Target, a YugN-like family protein from Paenibacillus: MIIENSGLIGLESDLAYLDEAMEKLGFFRGQWEYYRATYDLKLETGSEDYYLRINTRVKEGKLEKPDAILAIEAVYMGRASFPHGLDYETPIPQAQLNTATQRLHQLKEALSA

Starting design, a 63-residue minibinder: GVSEEEIEYYLQQAKIITKEAEEDGKLEDFFKYFFNVPDTDNPGEEVILKFVYENGKVKYVKQ

Co-folded model of the target and the binder:
Amino acid sequence: MIIENSGLIGLESDLAYLDEAMEKLGFFRGQWEYYRATYDLKLETGSEDYYLRINTRVKEGKLEKPDAILAIEAVYMGRASFPHGLDYETPIPQAQLNTATQRLHQLKEALSA
Amino acid sequence: GVSEEEIEYYLQQAKIITKEAEEDGKLEDFFKYFFNVPDTDNPGEEVILKFVYENGKVKYVKQ
Repeated sequence: MIIENSGLIGLESDLAYLDEAMEKLGFFRGQWEYYRATYDLKLETGSEDYYLRINTRVKEGKLEKPDAILAIEAVYMGRASFPHGLDYETPIPQAQLNTATQRLHQLKEALSA
Repeated sequence: GVSEEEIEYYLQQAKIITKEAEEDGKLEDFFKYFFNVPDTDNPGEEVILKFVYENGKVKYVKQ
């Protein structure tokens, strides 16, 4: 499920600030290399797990330098498809969608200050 | 930990990323890849897998 109207696309931050903001909101960095990073928020239901995933791309510098500038490129959700990633076809339950929406708003506030 | 099958899966992902970086003109002589993946032996925990590109090859780096 692509989240097109989060207000996050194109927002920029240095890596040190972005990592701190993400961690405070429960995200962890899921995969990265010199020029791209993904951040994941795990949303548990007791039976199936869902993830809110945020893709970032380096605009200036290189990961993992703390002053590298990252821009948010995409926001989307999926069901955990263990062991190999996300199922994007299964609908997201309303409770997990509500939680994701609240966390995206908080992240937008943190990155727009 | 993670199984050999999982390591092979992420090795292939690192090779795909290497090809993308080459096509974008961003591939370097030494390139690092990190994946934060679930620990199948310890639910709720993760492990970080590291791979490196060097001399035309992508390799798993045991940590």

The site centres on the target strand from Phe28 to Trp32 and the following loop of Glu33, Tyr34 and Tyr35. The binder's first strand pairs with that strand through backbone hydrogen bonds, while its helix reaches target Arg36 and the loop around His84. Nothing here has been assayed: structures and effects on binding are all predicted.

Round 1 makes p.Lys32Val in the first strand, where the lysine rests against target Tyr34. Predicted affinity is higher than the starting design's, and the variant becomes the reference, the design to beat. Valine only grazes target Trp32, Glu33 and Tyr34, so the gain may come from its preference for strand geometry.

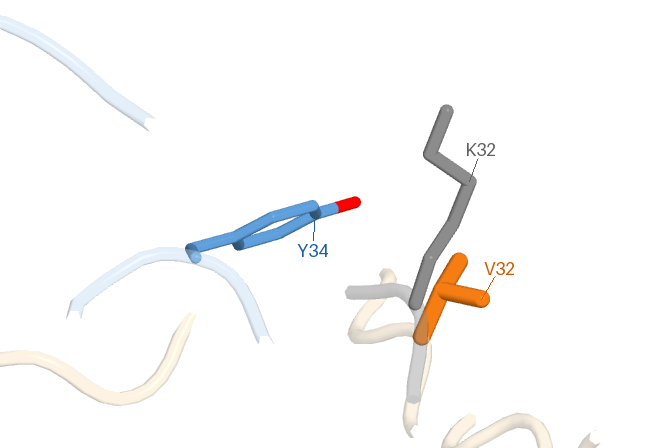
p.Lys32Val beside target Tyr34, with the old side chain gray, the new one orange and target residues blue. The close-ups each come from a single predicted structure, whose polar contacts are dashed; some don't hold up in repeat predictions, and the text doesn't count them.

Round 2 evaluates p.Glu20Tyr, replacing a helix glutamate that forms a salt bridge with target Arg36. The result is a looser predicted binder, so Glu20 stays. Tyrosine hardly reaches the arginine, and its bulky, neutral ring may be a poor match for this charged spot.

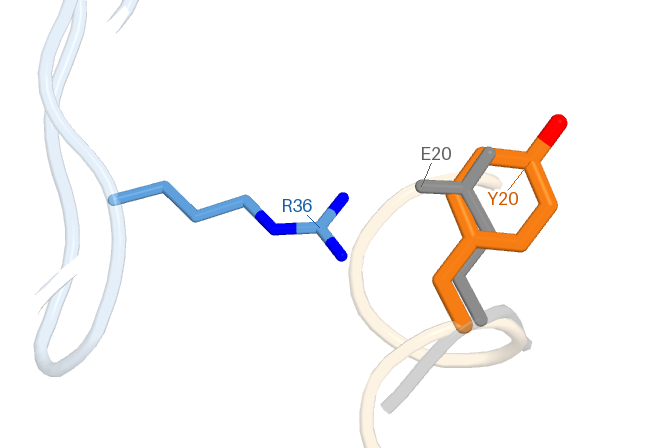
p.Glu20Tyr beside target Arg36.

Round 3 brings p.Glu46Arg to the second strand, where the glutamate just brushes target Lys42. Following this mutation, the target is expected to be bound far better, and Arg46 is kept. The arginine lies against target Phe28, and elsewhere binder Glu6 gains a hydrogen bond to target His84. A long, cationic side chain suits an aromatic ring, which may explain the gain.

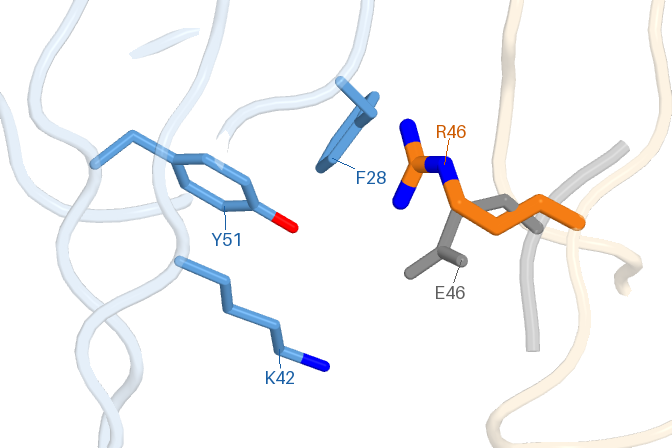
p.Glu46Arg with target Phe28, Lys42 and Tyr51.

In round 4, p.Phe35Gln replaces a first-strand ring that sits against target Gln31. It is predicted to be highly detrimental to binding and is dropped. The variant cannot be placed reliably on the target, so its contacts are unknown; the hydrophobic ring may be needed to support the pairing strand.

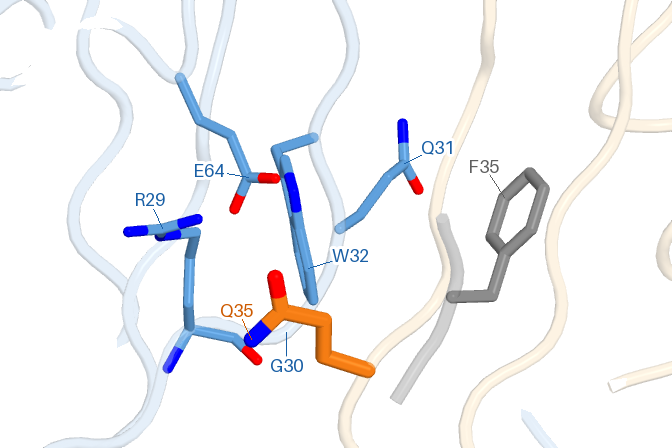
p.Phe35Gln laid onto the earlier design's pose, with target Arg29 to Trp32 and Glu64.

Round 5 tries p.Arg46Tyr, exchanging the arginine that lies on target Phe28. Carrying it, the binder is modelled to attach less firmly, and Arg46 remains. Tyrosine still meets Phe28 and adds a hydrogen bond to target Tyr51, but the bond from binder Glu6 to target His84 goes. Positive charge may matter more here than added contacts.

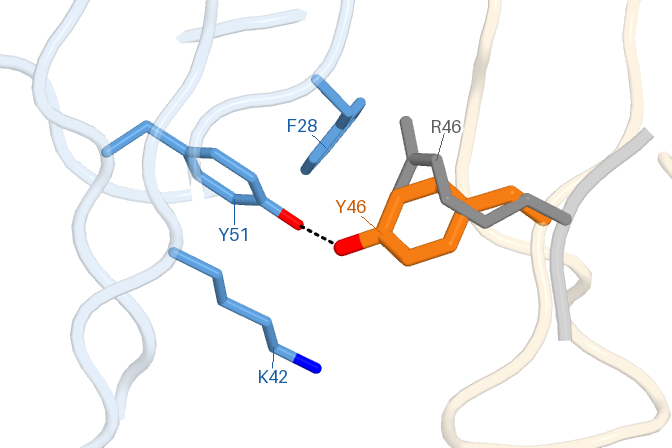
p.Arg46Tyr with target Phe28, Lys42 and Tyr51.

Round 6 returns to the ring against target Gln31 with p.Phe35His. Computed affinity is far lower than the reference's, so Phe35 stays. The binder shifts: histidine meets target Arg29, Gly30 and Trp32, while binder Glu28 loses its hold on target Tyr34, Tyr35 and Lys62. Both polar replacements fare badly, suggesting that a hydrophobic side chain keeps this strand seated.

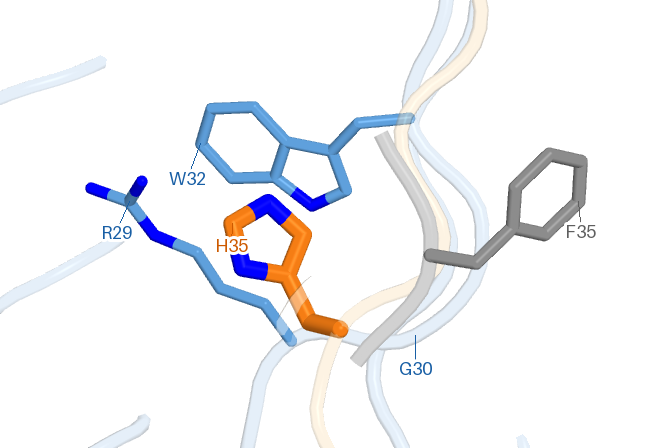
p.Phe35His, the old binder laid onto the new pose, with target Arg29, Gly30 and Trp32.

Round 7 evaluates p.Phe30Pro in the loop before the first strand, where phenylalanine only skims target Tyr34. The resulting binder is predicted to be tighter and becomes the reference. The backbone at Pro30 now hydrogen-bonds to that tyrosine, plausibly because proline holds the loop in a suitable shape.

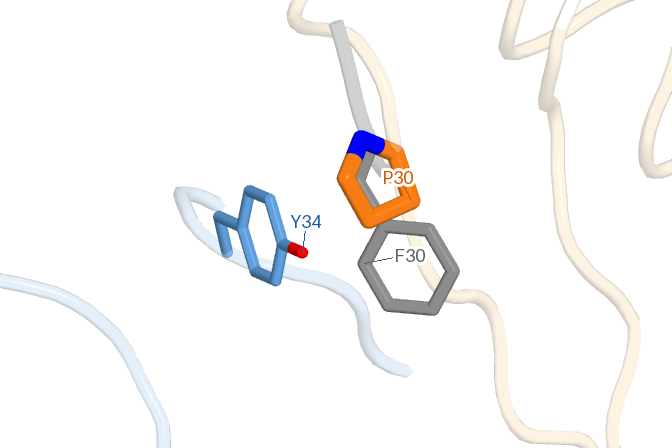
p.Phe30Pro beside target Tyr34.

In round 8, p.Glu6Trp replaces a helix residue that touches target Pro83 and hydrogen-bonds to His84. The target is expected to be bound about as well as before, and Glu6 is retained. Tryptophan lies against target Phe82 and Pro83, and binder Tyr9 and Tyr10 also reach Pro83. The new contacts perhaps just offset those given up.

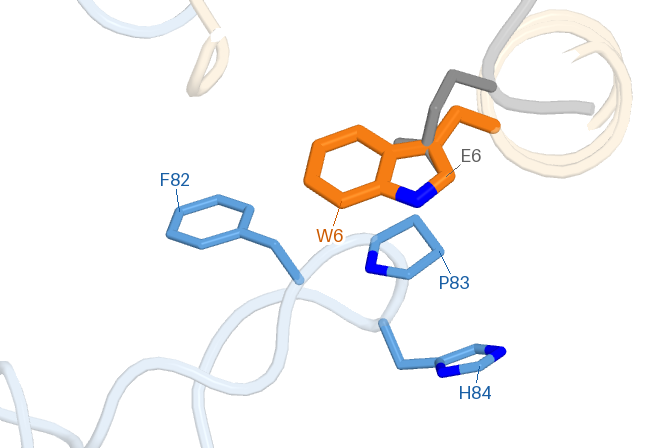
p.Glu6Trp with target Phe82, Pro83 and His84.

Round 9 applies p.Glu28Leu to a loop glutamate that touches target Tyr34, hydrogen-bonds to Tyr35 and forms a salt bridge with Lys62. The mutation is predicted to be strongly detrimental and is discarded. Leucine keeps the Tyr34 contact but can make neither polar interaction, the likely cause of the loss.

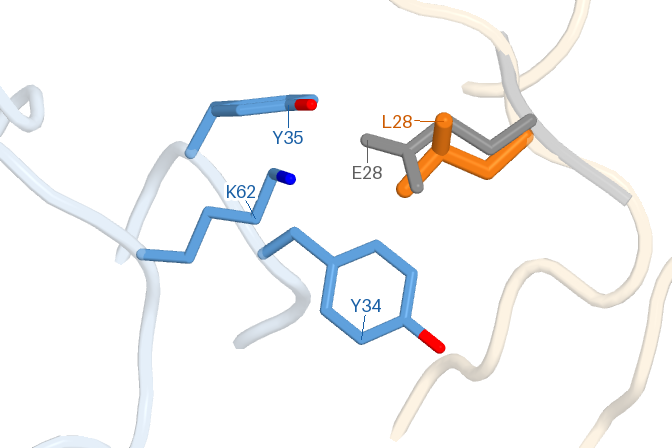
p.Glu28Leu with target Tyr34, Tyr35 and Lys62.

Round 10 makes p.Phe34Thr, at a strand residue that both lies against target Trp32 and pairs with its backbone. With threonine, the binder is expected to attach less firmly, so Phe34 stays. Both interactions survive, but binder Ile48 loses touch with target Trp32, and binder Val32 with target Tyr34. The larger ring probably organizes the packing around it.

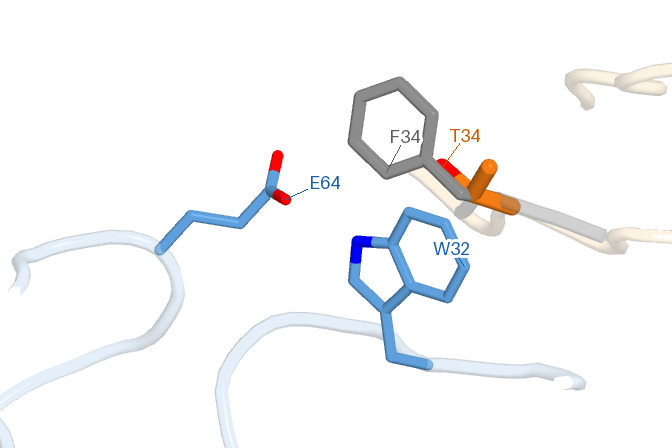
p.Phe34Thr with target Trp32 and Glu64.

In round 11, p.Tyr33Trp enlarges a strand residue in faint contact with target Trp32 and Glu33. Predicted affinity is far lower, and the reference stands. Tryptophan settles against target Glu33, while binder Glu6 parts from target Pro83. These changes hardly explain so large a loss, though the extra bulk may be difficult to accommodate.

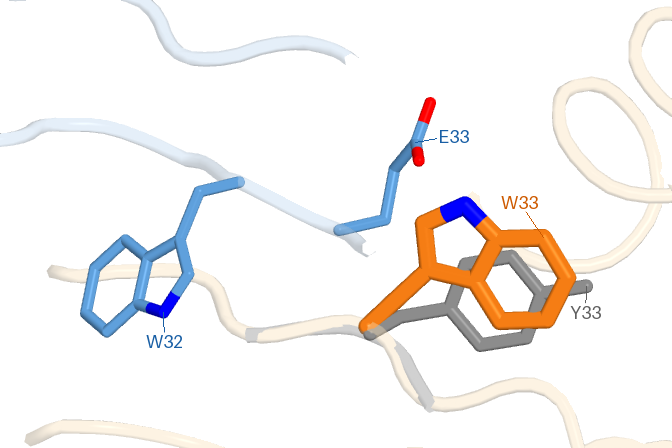
p.Tyr33Trp with target Trp32 and Glu33.

Round 12 evaluates p.Val32Phe, at a valine that by now rests on target Tyr34. The variant is modelled to bind about as tightly as the reference and is not adopted. Phenylalanine meets the same tyrosine, so a larger hydrophobic group seems to add nothing.

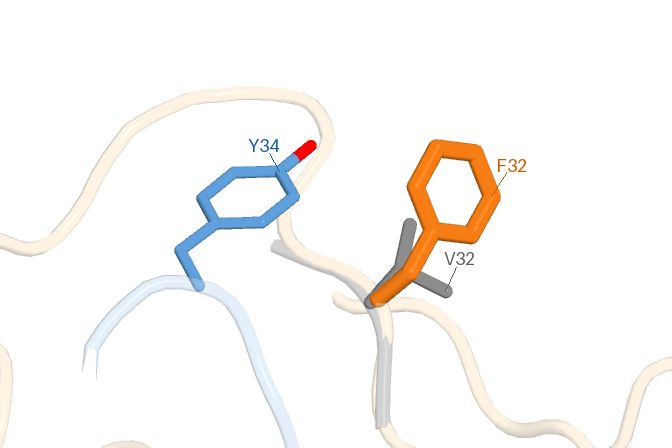
p.Val32Phe beside target Tyr34.

Round 13 tries p.Phe31Leu, where the binder's ring spans target Glu33, Tyr34 and Tyr35. After this mutation the target is predicted to be bound worse, and Phe31 remains. Leucine reaches only Tyr34, and binder Pro30 loses its backbone hydrogen bond to that residue. Covering this target loop appears to take a broad, flat side chain.

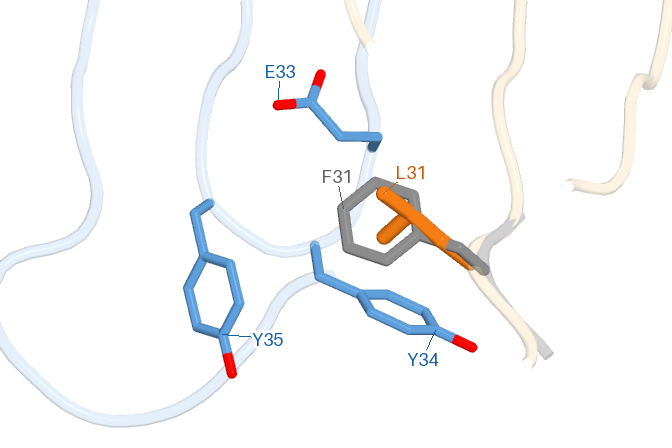
p.Phe31Leu with target Glu33, Tyr34 and Tyr35.

In round 14, p.Tyr33Ile replaces the tyrosine that grazes target Trp32 and Glu33. It is predicted to benefit binding and joins the reference. Isoleucine makes only light contact with target Gln31, Trp32 and Glu33. Given the tryptophan result, a compact, beta-branched residue may simply fit this strand better than a large ring.

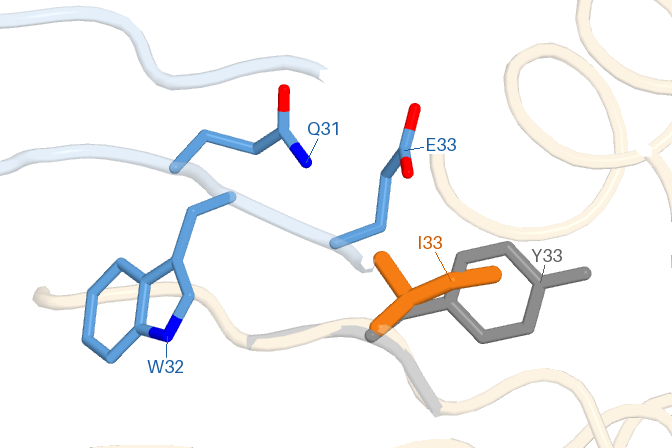
p.Tyr33Ile with target Gln31, Trp32 and Glu33.

Round 15 repeats p.Val32Phe, now next to binder Ile33, with the valine still on target Tyr34. The binder is expected to attach with much the same firmness, and Val32 is retained. Phenylalanine again keeps that contact, suggesting that the new neighbour leaves this position's tolerance intact.

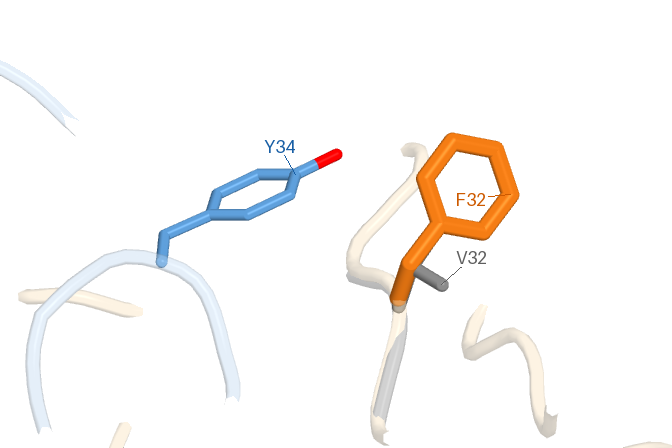
p.Val32Phe beside target Tyr34.

Round 16 makes p.Glu20Asp, shortening a helix glutamate that now only brushes target Arg36. Computed affinity is similar, and the reference is unchanged. Aspartate has no lasting contact with the target, so the earlier tyrosine penalty may reflect bulk or lost charge more than one particular salt bridge.

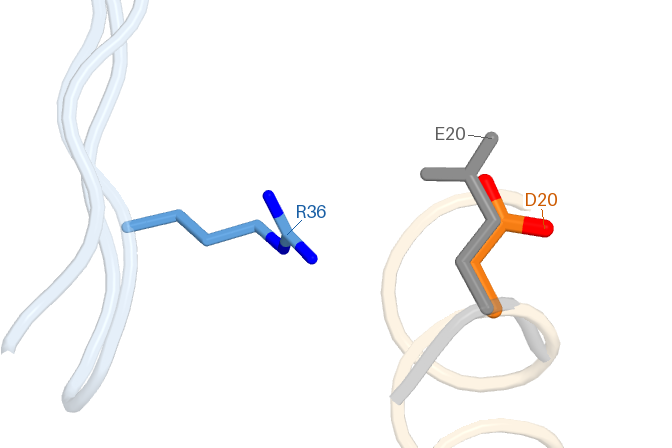
p.Glu20Asp beside target Arg36.

Round 17 evaluates p.Asp24Glu, lengthening a helix aspartate that forms a salt bridge with target Arg57. The result is predicted to bind about as tightly, and Asp24 stays. Glutamate makes the same bridge, which apparently accepts either length.

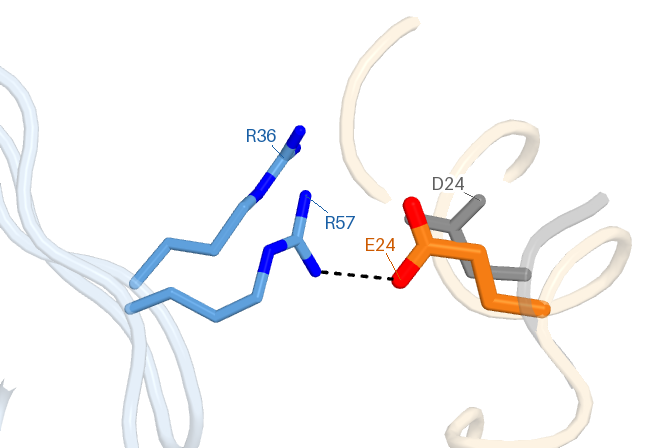
p.Asp24Glu with target Arg36 and Arg57.

The best design overall carries p.Phe30Pro/p.Lys32Val/p.Tyr33Ile/p.Glu46Arg. It is predicted to bind far better than the start, with a confidently modelled interface.

Its sequence: GVSEEEIEYYLQQAKIITKEAEEDGKLEDPFVIFFNVPDTDNPGERVILKFVYENGKVKYVKQ

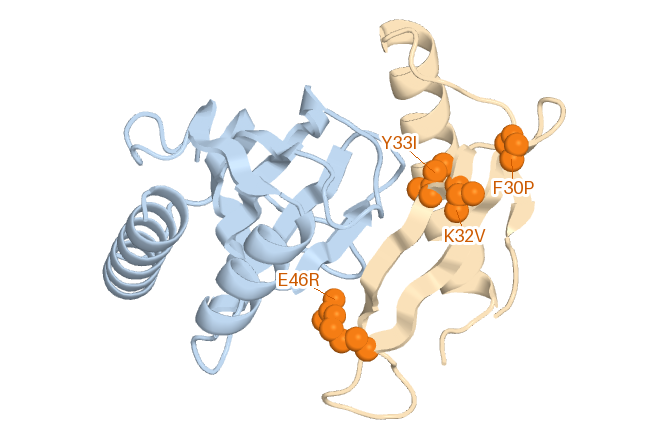
The final complex, target pale blue and binder pale orange, with side chains that differ from the start as orange spheres.

The predictions favor a binder whose strand pairs with target Trp32 and Gly30, here through the backbones of binder Phe34 and Asn36. Along that strand they favor phenylalanine at 31 to cover target Glu33 to Tyr35, at 34 against target Trp32, and at 35 against target Gln31. Between these, binder position 32 takes valine or phenylalanine, and 33 does best with isoleucine among the residues tried.

Around the strand, they favor binder Glu28 for target Tyr35 and Lys62, proline at 30 beside target Tyr34, and arginine at 46 against target Phe28. The binder's helix is more forgiving, accepting either acid at 20 and 24 and tryptophan at 6. The changes to avoid most are polar residues at binder position 35, loss of the carboxylate at 28, tryptophan at 33 and glutamate at 46; smaller side chains at 31 or 34 and tyrosine at 20 or 46 also carry a predicted cost.